A nanobody against a Cro/CI family transcriptional regulator

The surface this nanobody covers is a largely hydrophobic stretch of helix, with a tyrosine in its middle and a glutamate on a nearby loop. It belongs to a Cro/CI family transcriptional regulator from Comamonadaceae. All the structures here are models, so every binding effect is a prediction rather than a measurement.

Target sequence: MKHEKIISDLGGVSEVARLCEVTPQAVSQWTGVNPENGEKREIPKARLMYLKAIRPDVFATTTASIDAEKAAA

Starting nanobody: QVQLQESGGGLVQAGGSLRLSCKASGITLSRYVTTWYRQAPGKERELVALIDVNGNTFTVDSVKGRFTISRDNVQNTVYLEMNNLKPEDTAVYYCNAKRVLRLPSYWGQGTQVTVSS

Computed backbone of the complex, before any changes:
């Protein structure tokens, strides 16, 4: 699952920042690649679970799309 | 008119237990995601546990197995049961309620938990 897509589906960096009550700069640090080690950055687990709880429609839609693709295959 | 009132904090020895309560008026907590946060002096507020509208729960790794969140819909109250308390759990604990599509959240005033070694 790409965390950049999750942020986009939630309404972008500014909206995720408002939902989590953090700065947009903090949210921007949840994506991209860490230049020191080359690893992909991710949404912190606590924030991800919070976002799933307050916007289940966004996460349920993603799950439903995956399940529909599997069934169609 | 919305009020969240935390209670159940206090001073406890390491290894002890406390149960925090977050009683709501003006809203029905079963329609809200209720989250316990904590904030120690000089530190950022951190999420500790949450319970969603369906009753699913999550706790952060630092308290997993020690803290349990639950909701009593008849009493309109969310609890945080804290076991095996450690000095690093010392903080003011706040409850927060947020509903899907509502950007403002509701906060309690906090209850102090102090864990002595």

Numbering runs sequentially along each chain, not by an antibody scheme. Each trial makes one or more swaps in the parent, meaning the best binder so far, and is compared with it.

Trial 1 is p.Phe58Leu in CDR2, where the phenylalanine lies against the target's Lys45, Ala46 and Met49. The modeled complex suggests that the swap loosens binding. The variant has no reliable placement, perhaps because the smaller leucine covers too little of the helix with these neighbors around it. The parent stays.

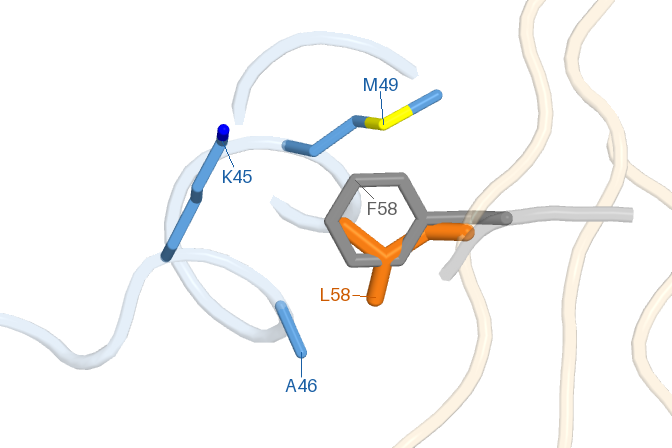
The p.Phe58Leu swap by target Lys45, Ala46 and Met49, with the old side chain gray, the new one orange and target residues blue. In every panel, a dashed line is a polar contact in that particular model; the text goes by what most predictions agree on, which may be fewer bonds.

Trial 2 pairs p.Leu50Ala in CDR2 with p.Asn96His in CDR3. The leucine rests on the target's Tyr50 and Ala53, while the asparagine only grazes that tyrosine. With both swaps in, predicted affinity falls. No trustworthy pose emerges. Alanine would leave a gap in the hydrophobic contact, though the histidine may share the blame.

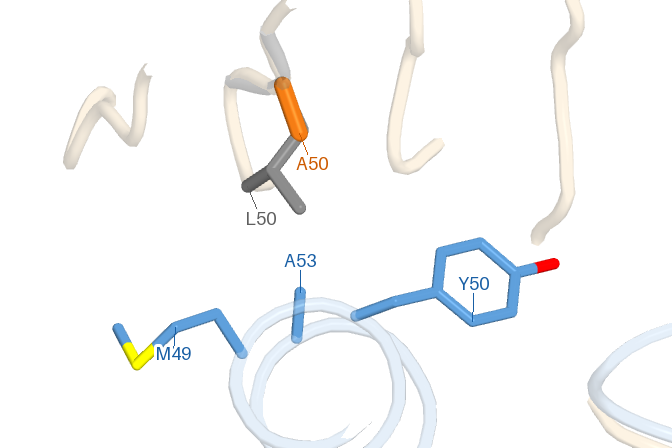
The p.Leu50Ala swap, laid onto the parent's pose, by target Met49, Tyr50 and Ala53.

Trial 3 combines p.Thr35Glu in CDR1 with p.Leu50Phe. The threonine brushes the target's Tyr50, and the leucine meets Tyr50 and Ala53. This variant is predicted to bind less tightly than the parent. Its position is uncertain. Burying a glutamate beside a hydrophobic patch could be costly, but the swaps cannot be separated here.

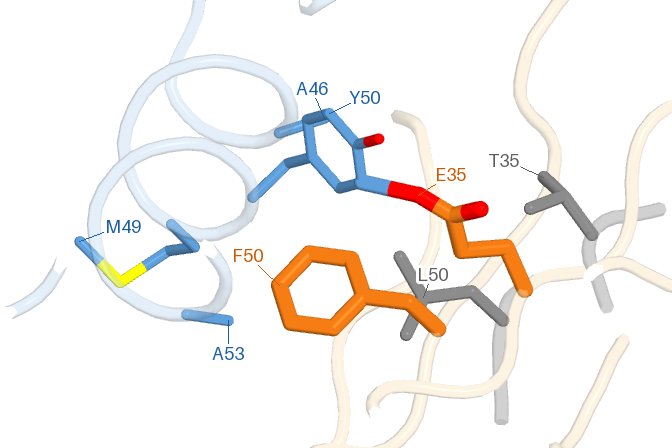
The p.Leu50Phe and p.Thr35Glu swaps by target Ala46, Met49, Tyr50 and Ala53.

Trial 4 brings p.Asn56Asp in CDR2 and p.Lys98Glu in CDR3. The asparagine has no lasting partner, and the lysine leans on the target's Ile54. The computed verdict is that affinity goes down. The model cannot settle on a pose, and repulsion between the new Glu98 and the target's Glu21 is a plausible cause.

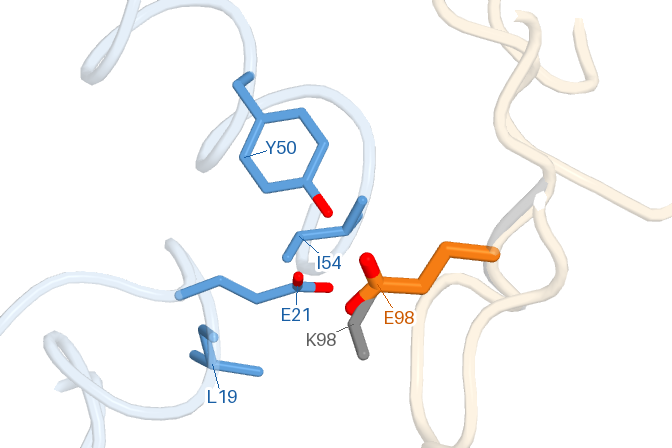
The p.Lys98Glu swap, laid onto the parent's pose, by target Leu19, Glu21, Tyr50 and Ile54.

Trial 5 is p.Asp52Thr, at a CDR2 residue in only faint contact with the target's Ala53. With threonine present, the binder's hold is expected to loosen. The placement becomes unreliable, which so marginal a contact does not explain. The aspartate may help shape its own loop.

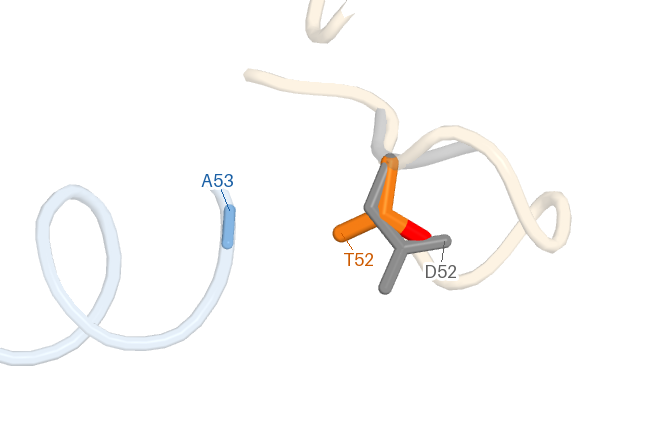
The p.Asp52Thr swap, laid onto the parent's pose, by target Ala53.

Trial 6 makes p.Thr35Trp, p.Phe58Trp and p.Lys98Leu. On the target, the threonine skims Tyr50, the phenylalanine covers Lys45, Ala46 and Met49, and the lysine touches Ile54. In the prediction, the set appears to hurt binding. There is no dependable pose to inspect. The tryptophans may crowd the interface, and leucine gives up a positive charge near the target's Glu21.

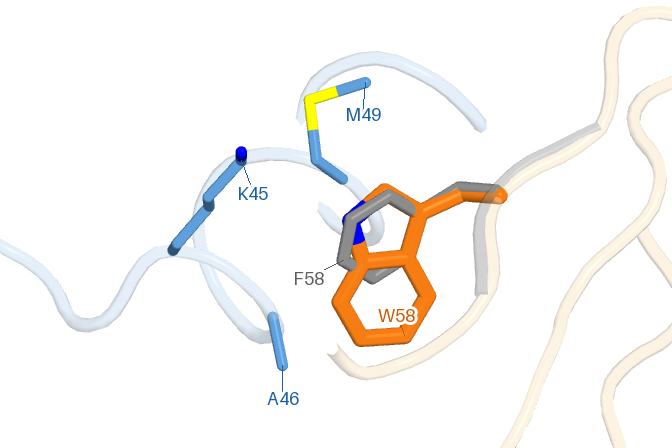
The p.Phe58Trp swap, laid onto the parent's pose, by target Lys45, Ala46 and Met49.

Trial 7 joins p.Leu50Phe and p.Phe58Leu with p.Leu101Arg in CDR3. Leu50 sits on the target's Tyr50 and Ala53, Phe58 sits on its Lys45, Ala46 and Met49, and Leu101 has no regular partner. The model suggests that these swaps tighten binding.

Phe50 now also reaches the target's Met49, while Leu58 keeps Ala46 and Met49. Arg101 forms a salt bridge with the target's Asp57 and a backbone-to-backbone hydrogen bond with its Ile54. Elsewhere, the binder's Val33 gains the target's Tyr50, and its Lys98 and Trp107 engage the target's Glu21 through a salt bridge and packing, respectively. Both CDR2 swaps appeared in losing variants, so they may complement each other, or the arginine may carry the gain. All three pass into the new parent.

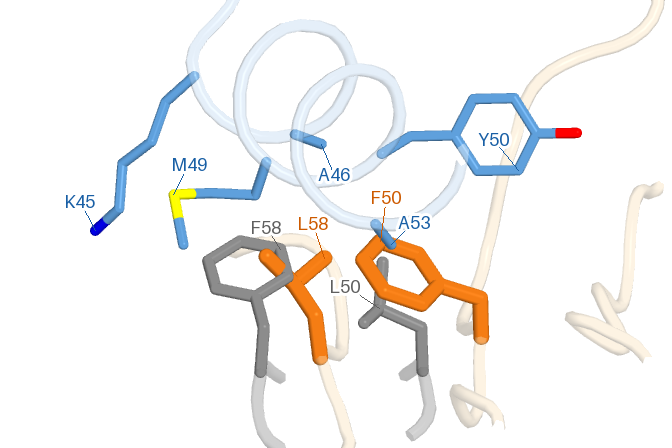
The p.Leu50Phe and p.Phe58Leu swaps by target Lys45, Ala46, Met49, Tyr50 and Ala53.

Trial 8 makes p.Lys98Arg and p.Arg101Gly. The lysine pairs with the target's Glu21 and lies against its Tyr50 and Ile54, while the arginine holds Asp57 and the Ile54 backbone. With these swaps in, predicted affinity rises.

Arg98 keeps the salt bridge and the Ile54 contact, rests on the target's Leu19, and hydrogen bonds to its Tyr50 and Arg18 backbone, despite the like charge of Arg18. Gly101 gives up Asp57 but keeps the backbone bond. The binder's Arg102 also bonds to the target's Arg18, while lying near the like-charged Arg55. Arginine's broad guanidinium group probably lets position 98 serve several partners, and glycine may ease the turn of the loop. The pair is carried forward.

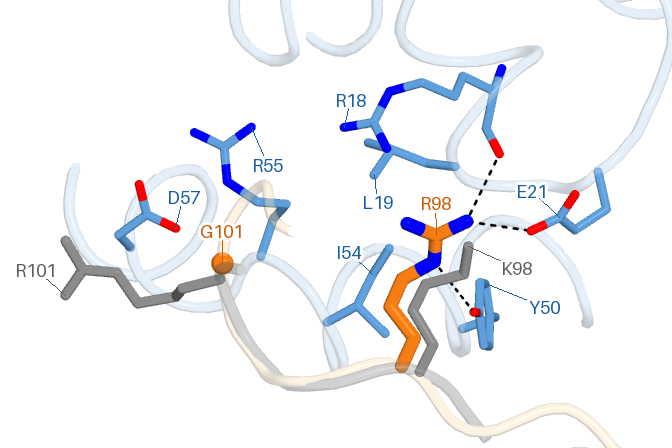
The p.Lys98Arg and p.Arg101Gly swaps among target Arg18, Leu19, Glu21, Tyr50, Ile54, Arg55 and Asp57.

Trial 9 couples p.Phe50Ser with p.Gly101Ala. The phenylalanine covers the target's Met49, Tyr50 and Ala53, and the glycine bonds to the backbone of its Ile54. The variant is predicted to bind far less tightly than the parent. No convincing pose remains. Losing the ring is the likelier cause, since even a bulky arginine at 101 allowed the backbone bond.

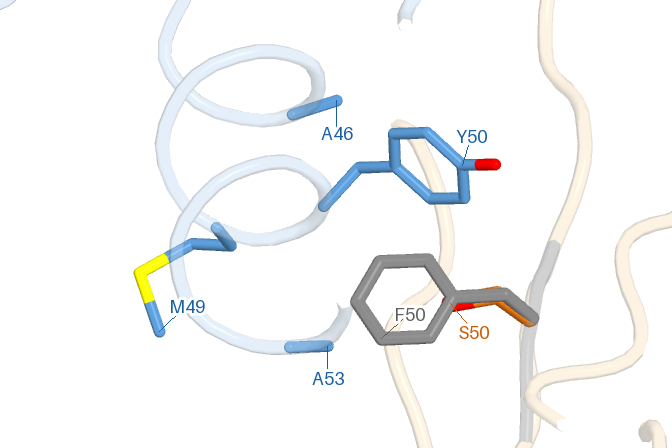
The p.Phe50Ser swap, laid onto the parent's pose, by target Ala46, Met49, Tyr50 and Ala53.

Trial 10 brings p.Val33Ile in CDR1, with p.Gly101Asn and p.Ser105Gln in CDR3. The valine nestles against the target's Tyr50, Ala53 and Ile54, the glycine bonds to Ile54, and the serine hydrogen bonds to Glu21. Computed affinity comes out sharply down.

Ile33 loses the target's Tyr50. Asn101 and Gln105 preserve the old bonds, and Asn101 adds contact with the target's Asp57. The binder's Tyr37 and Val60 pick up the target's Tyr50 and Ala46, but its Arg98 and Arg102 both lose their bonds to Arg18. The binder seems to shift, perhaps nudged by the larger isoleucine.

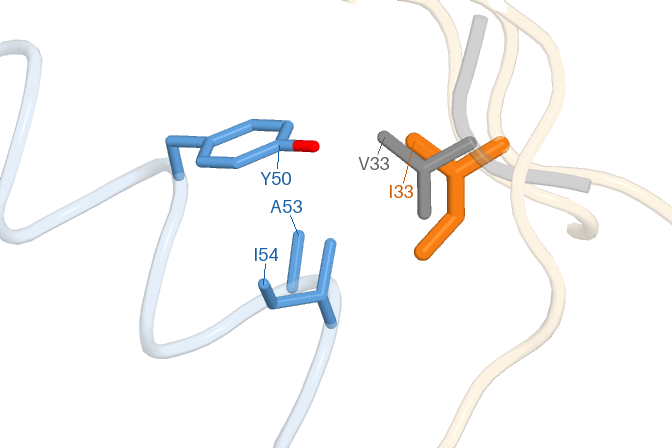
The p.Val33Ile swap by target Tyr50, Ala53 and Ile54.

Trial 11 is p.Tyr32Ser, at a CDR1 position with no persistent target contact. With serine present, the hold is expected to tighten greatly. Serine does not engage the target either. A backbone hydrogen bond to the target's Arg18 passes from the binder's Arg102 to its Leu103, and framework Leu47 leaves the target's Tyr50. These changes hardly explain so large a gain, though removing the ring may let CDR3 settle differently. This variant becomes the parent.

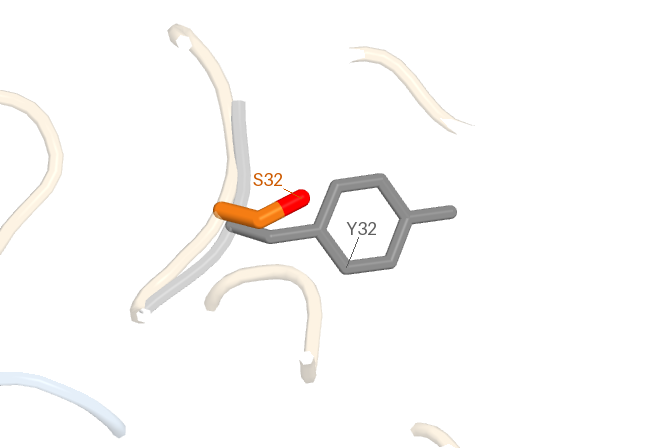
The p.Tyr32Ser swap, with the old binder laid onto the new pose and no target residue close enough to draw.

Trial 12 makes p.Thr35Ala, p.Arg99Ala and p.Leu103Val. The threonine and arginine lightly touch the target's Tyr50 and Ile54, respectively, and the leucine makes the backbone bond to its Arg18. The modeled set appears to hurt binding badly. None of the new residues keeps a stable contact. The binder's Arg98 also loses its bond to the target's Tyr50, and its Arg102 comes off the target's Arg55. The replaced residues may have been bracing CDR3.

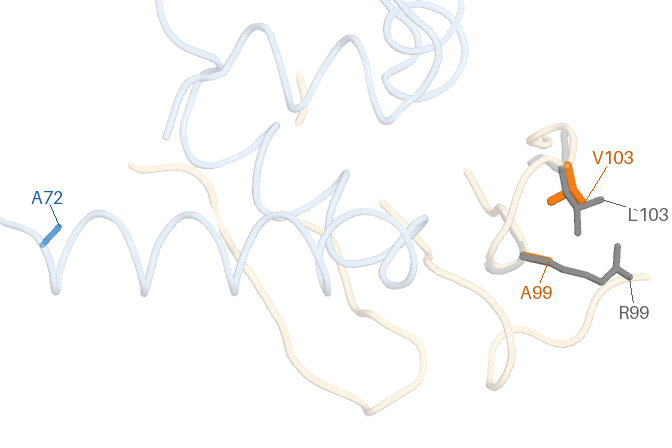
The p.Leu103Val and p.Arg99Ala swaps, with target Ala72.

Trial 13 combines p.Phe50Tyr, p.Asn96Ala and p.Arg98Gln. On the target, the phenylalanine meets Met49 and Tyr50, and the asparagine grazes Glu21 and Tyr50. The arginine pairs with Glu21, lies along Leu19 and Ile54, and hydrogen bonds to Tyr50 and the Arg18 and Leu19 backbones. The model suggests much looser binding. It offers no credible pose. Glutamine cannot make the salt bridge, a likely cost, although neither of the other swaps is cleared.

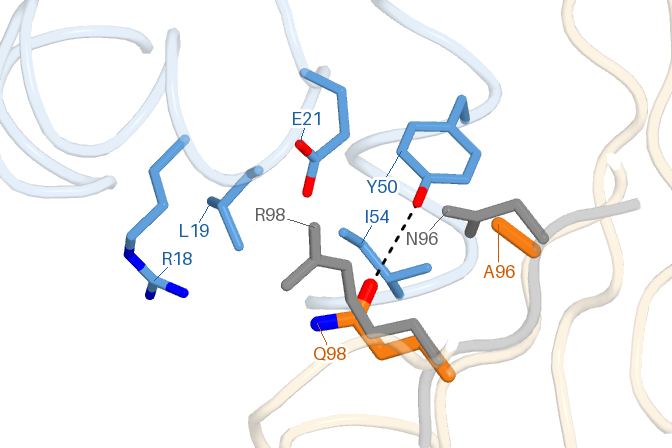
The p.Arg98Gln and p.Asn96Ala swaps by target Arg18, Leu19, Glu21, Tyr50 and Ile54.

Trial 14 is p.Phe50Ile, replacing the ring that lies on the target's Met49 and Tyr50. With isoleucine in, predicted affinity falls steeply. Ile50 touches the same residues, and the binder's Leu47 and Trp107 gain a contact with the target's Ala46 and a hydrogen bond to its Glu21, respectively. However, the binder's Tyr37 leaves Glu21, and its Leu103 loses the bond to Arg18. A branched side chain may seat the binder differently from a flat ring.

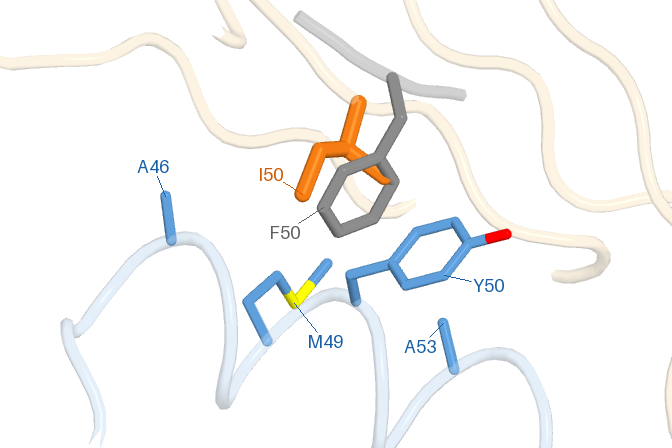
The p.Phe50Ile swap by target Ala46, Met49, Tyr50 and Ala53.

Trial 15 is p.Val33Leu, where the valine fits against the target's Tyr50, Ala53 and Ile54. The variant is predicted to bind far less tightly than the parent. It cannot be placed with any assurance. Together with the earlier isoleucine variant, this suggests a space too snug for an extra carbon.

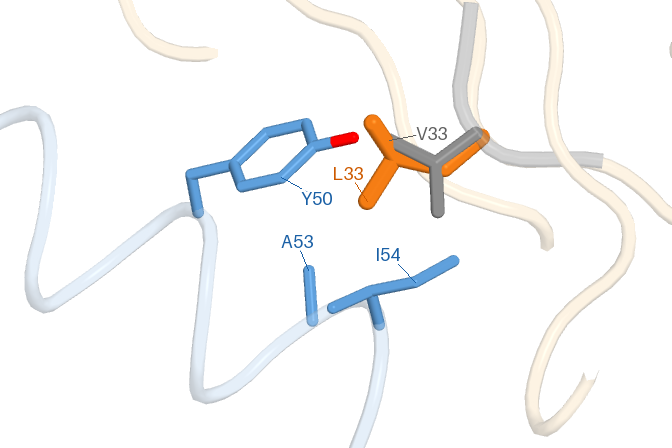
The p.Val33Leu swap by target Tyr50, Ala53 and Ile54.

Trial 16 is p.Arg98Tyr, replacing the arginine that links the target's Arg18, Leu19, Glu21, Tyr50 and Ile54. The computed verdict is a large drop in affinity. Tyr98 still lies against Leu19 and Ile54 but makes neither the salt bridge nor the hydrogen bonds. The binder's Leu47 regains the target's Tyr50, while its Tyr37 loses Glu21 and its Gly101 loses the bond to Ile54. Packing alone apparently cannot replace arginine's polar network.

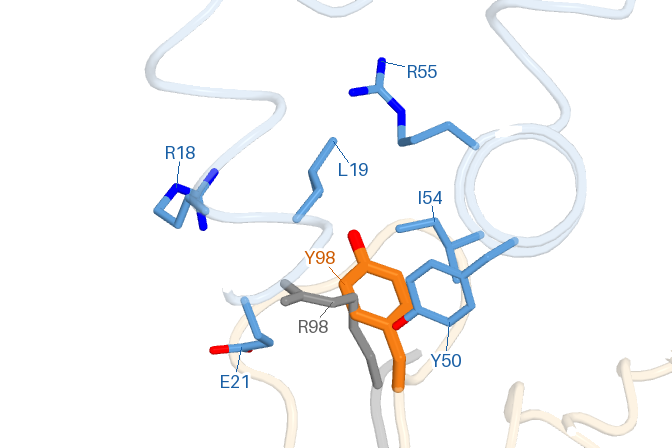
The p.Arg98Tyr swap among target Arg18, Leu19, Glu21, Tyr50, Ile54 and Arg55.

Trial 17 is p.Val100Ser in CDR3, where the valine rests on the target's Pro56. With serine present, the hold is expected to loosen. Ser100 leaves the proline and only brushes the target's Ile54. The binder's Leu47 returns to the target's Tyr50, but its Tyr37 loses Glu21 and its Arg98 loses the backbone bonds to Arg18 and Leu19. The valine's hydrophobic contact probably helps pin the loop.

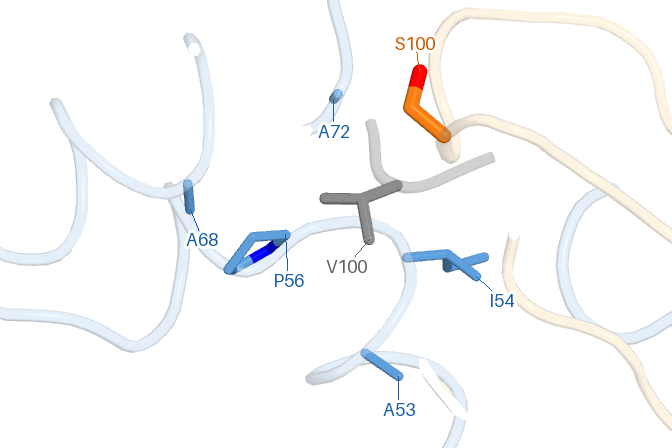
The p.Val100Ser swap by target Ala53, Ile54, Pro56, Ala68 and Ala72.

Trial 18 pairs p.Val33Gln with p.Ser105Pro. The valine contacts the target's Tyr50, Ala53 and Ile54, and the serine hydrogen bonds to its Glu21. In the prediction, the pair appears to hurt binding severely. The pose is left unresolved. Glutamine is long and polar for that hydrophobic space, and proline cannot donate a hydrogen bond, so either could be responsible.

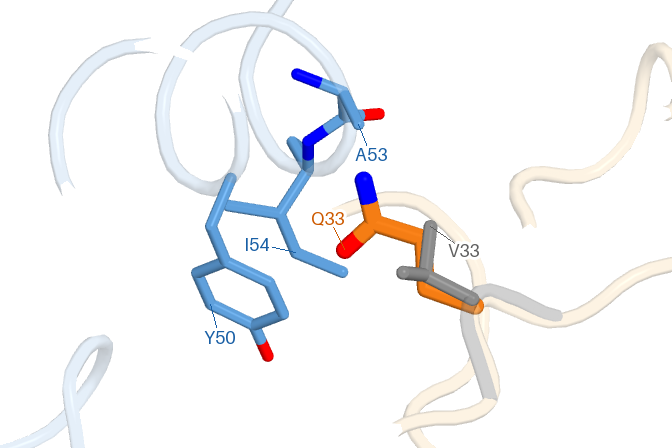
The p.Val33Gln swap, laid onto the parent's pose, by target Tyr50, Ala53 and Ile54.

The best design overall comes from trial 11 and differs from the start by p.Tyr32Ser, p.Leu50Phe, p.Phe58Leu, p.Lys98Arg and p.Leu101Gly. It is predicted to bind far better than the starting nanobody, and its interface is modeled with confidence.

Final nanobody: QVQLQESGGGLVQAGGSLRLSCKASGITLSRSVTTWYRQAPGKERELVAFIDVNGNTLTVDSVKGRFTISRDNVQNTVYLEMNNLKPEDTAVYYCNARRVGRLPSYWGQGTQVTVSS

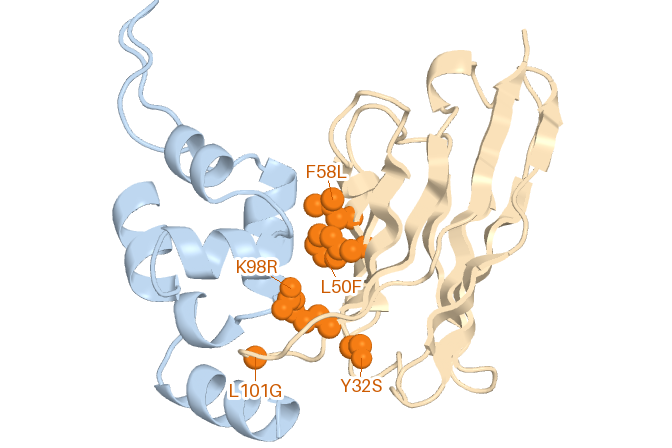
The whole final complex, with the target pale blue, the binder pale orange and side chains that differ from the start as orange spheres.

What this target wants, as far as the predictions go, is closely fitted hydrophobic cover for its Ala46, Met49, Tyr50, Ala53 and Ile54. They favor a compact valine at binder position 33 and phenylalanine at 50, with leucine at 58 supported only in combination. Beside that patch they favor arginine at 98, pairing with the target's Glu21 and bonding to its Tyr50 and nearby backbone. The binder's Tyr37, Arg45, Ser105 and Trp107 also gather around Glu21.

The predictions further favor a hydrophobic Val100 against the target's Pro56, a CDR3 whose Gly101 and Leu103 can make backbone bonds to the target's Ile54 and Arg18, and serine over tyrosine at binder position 32. They argue against enlarging Val33, giving up the ring at 50, removing the positive charge at 98, or putting serine at 100. Even lightly engaged binder residues such as Asp52 deserve caution, since changing them can weaken predicted binding.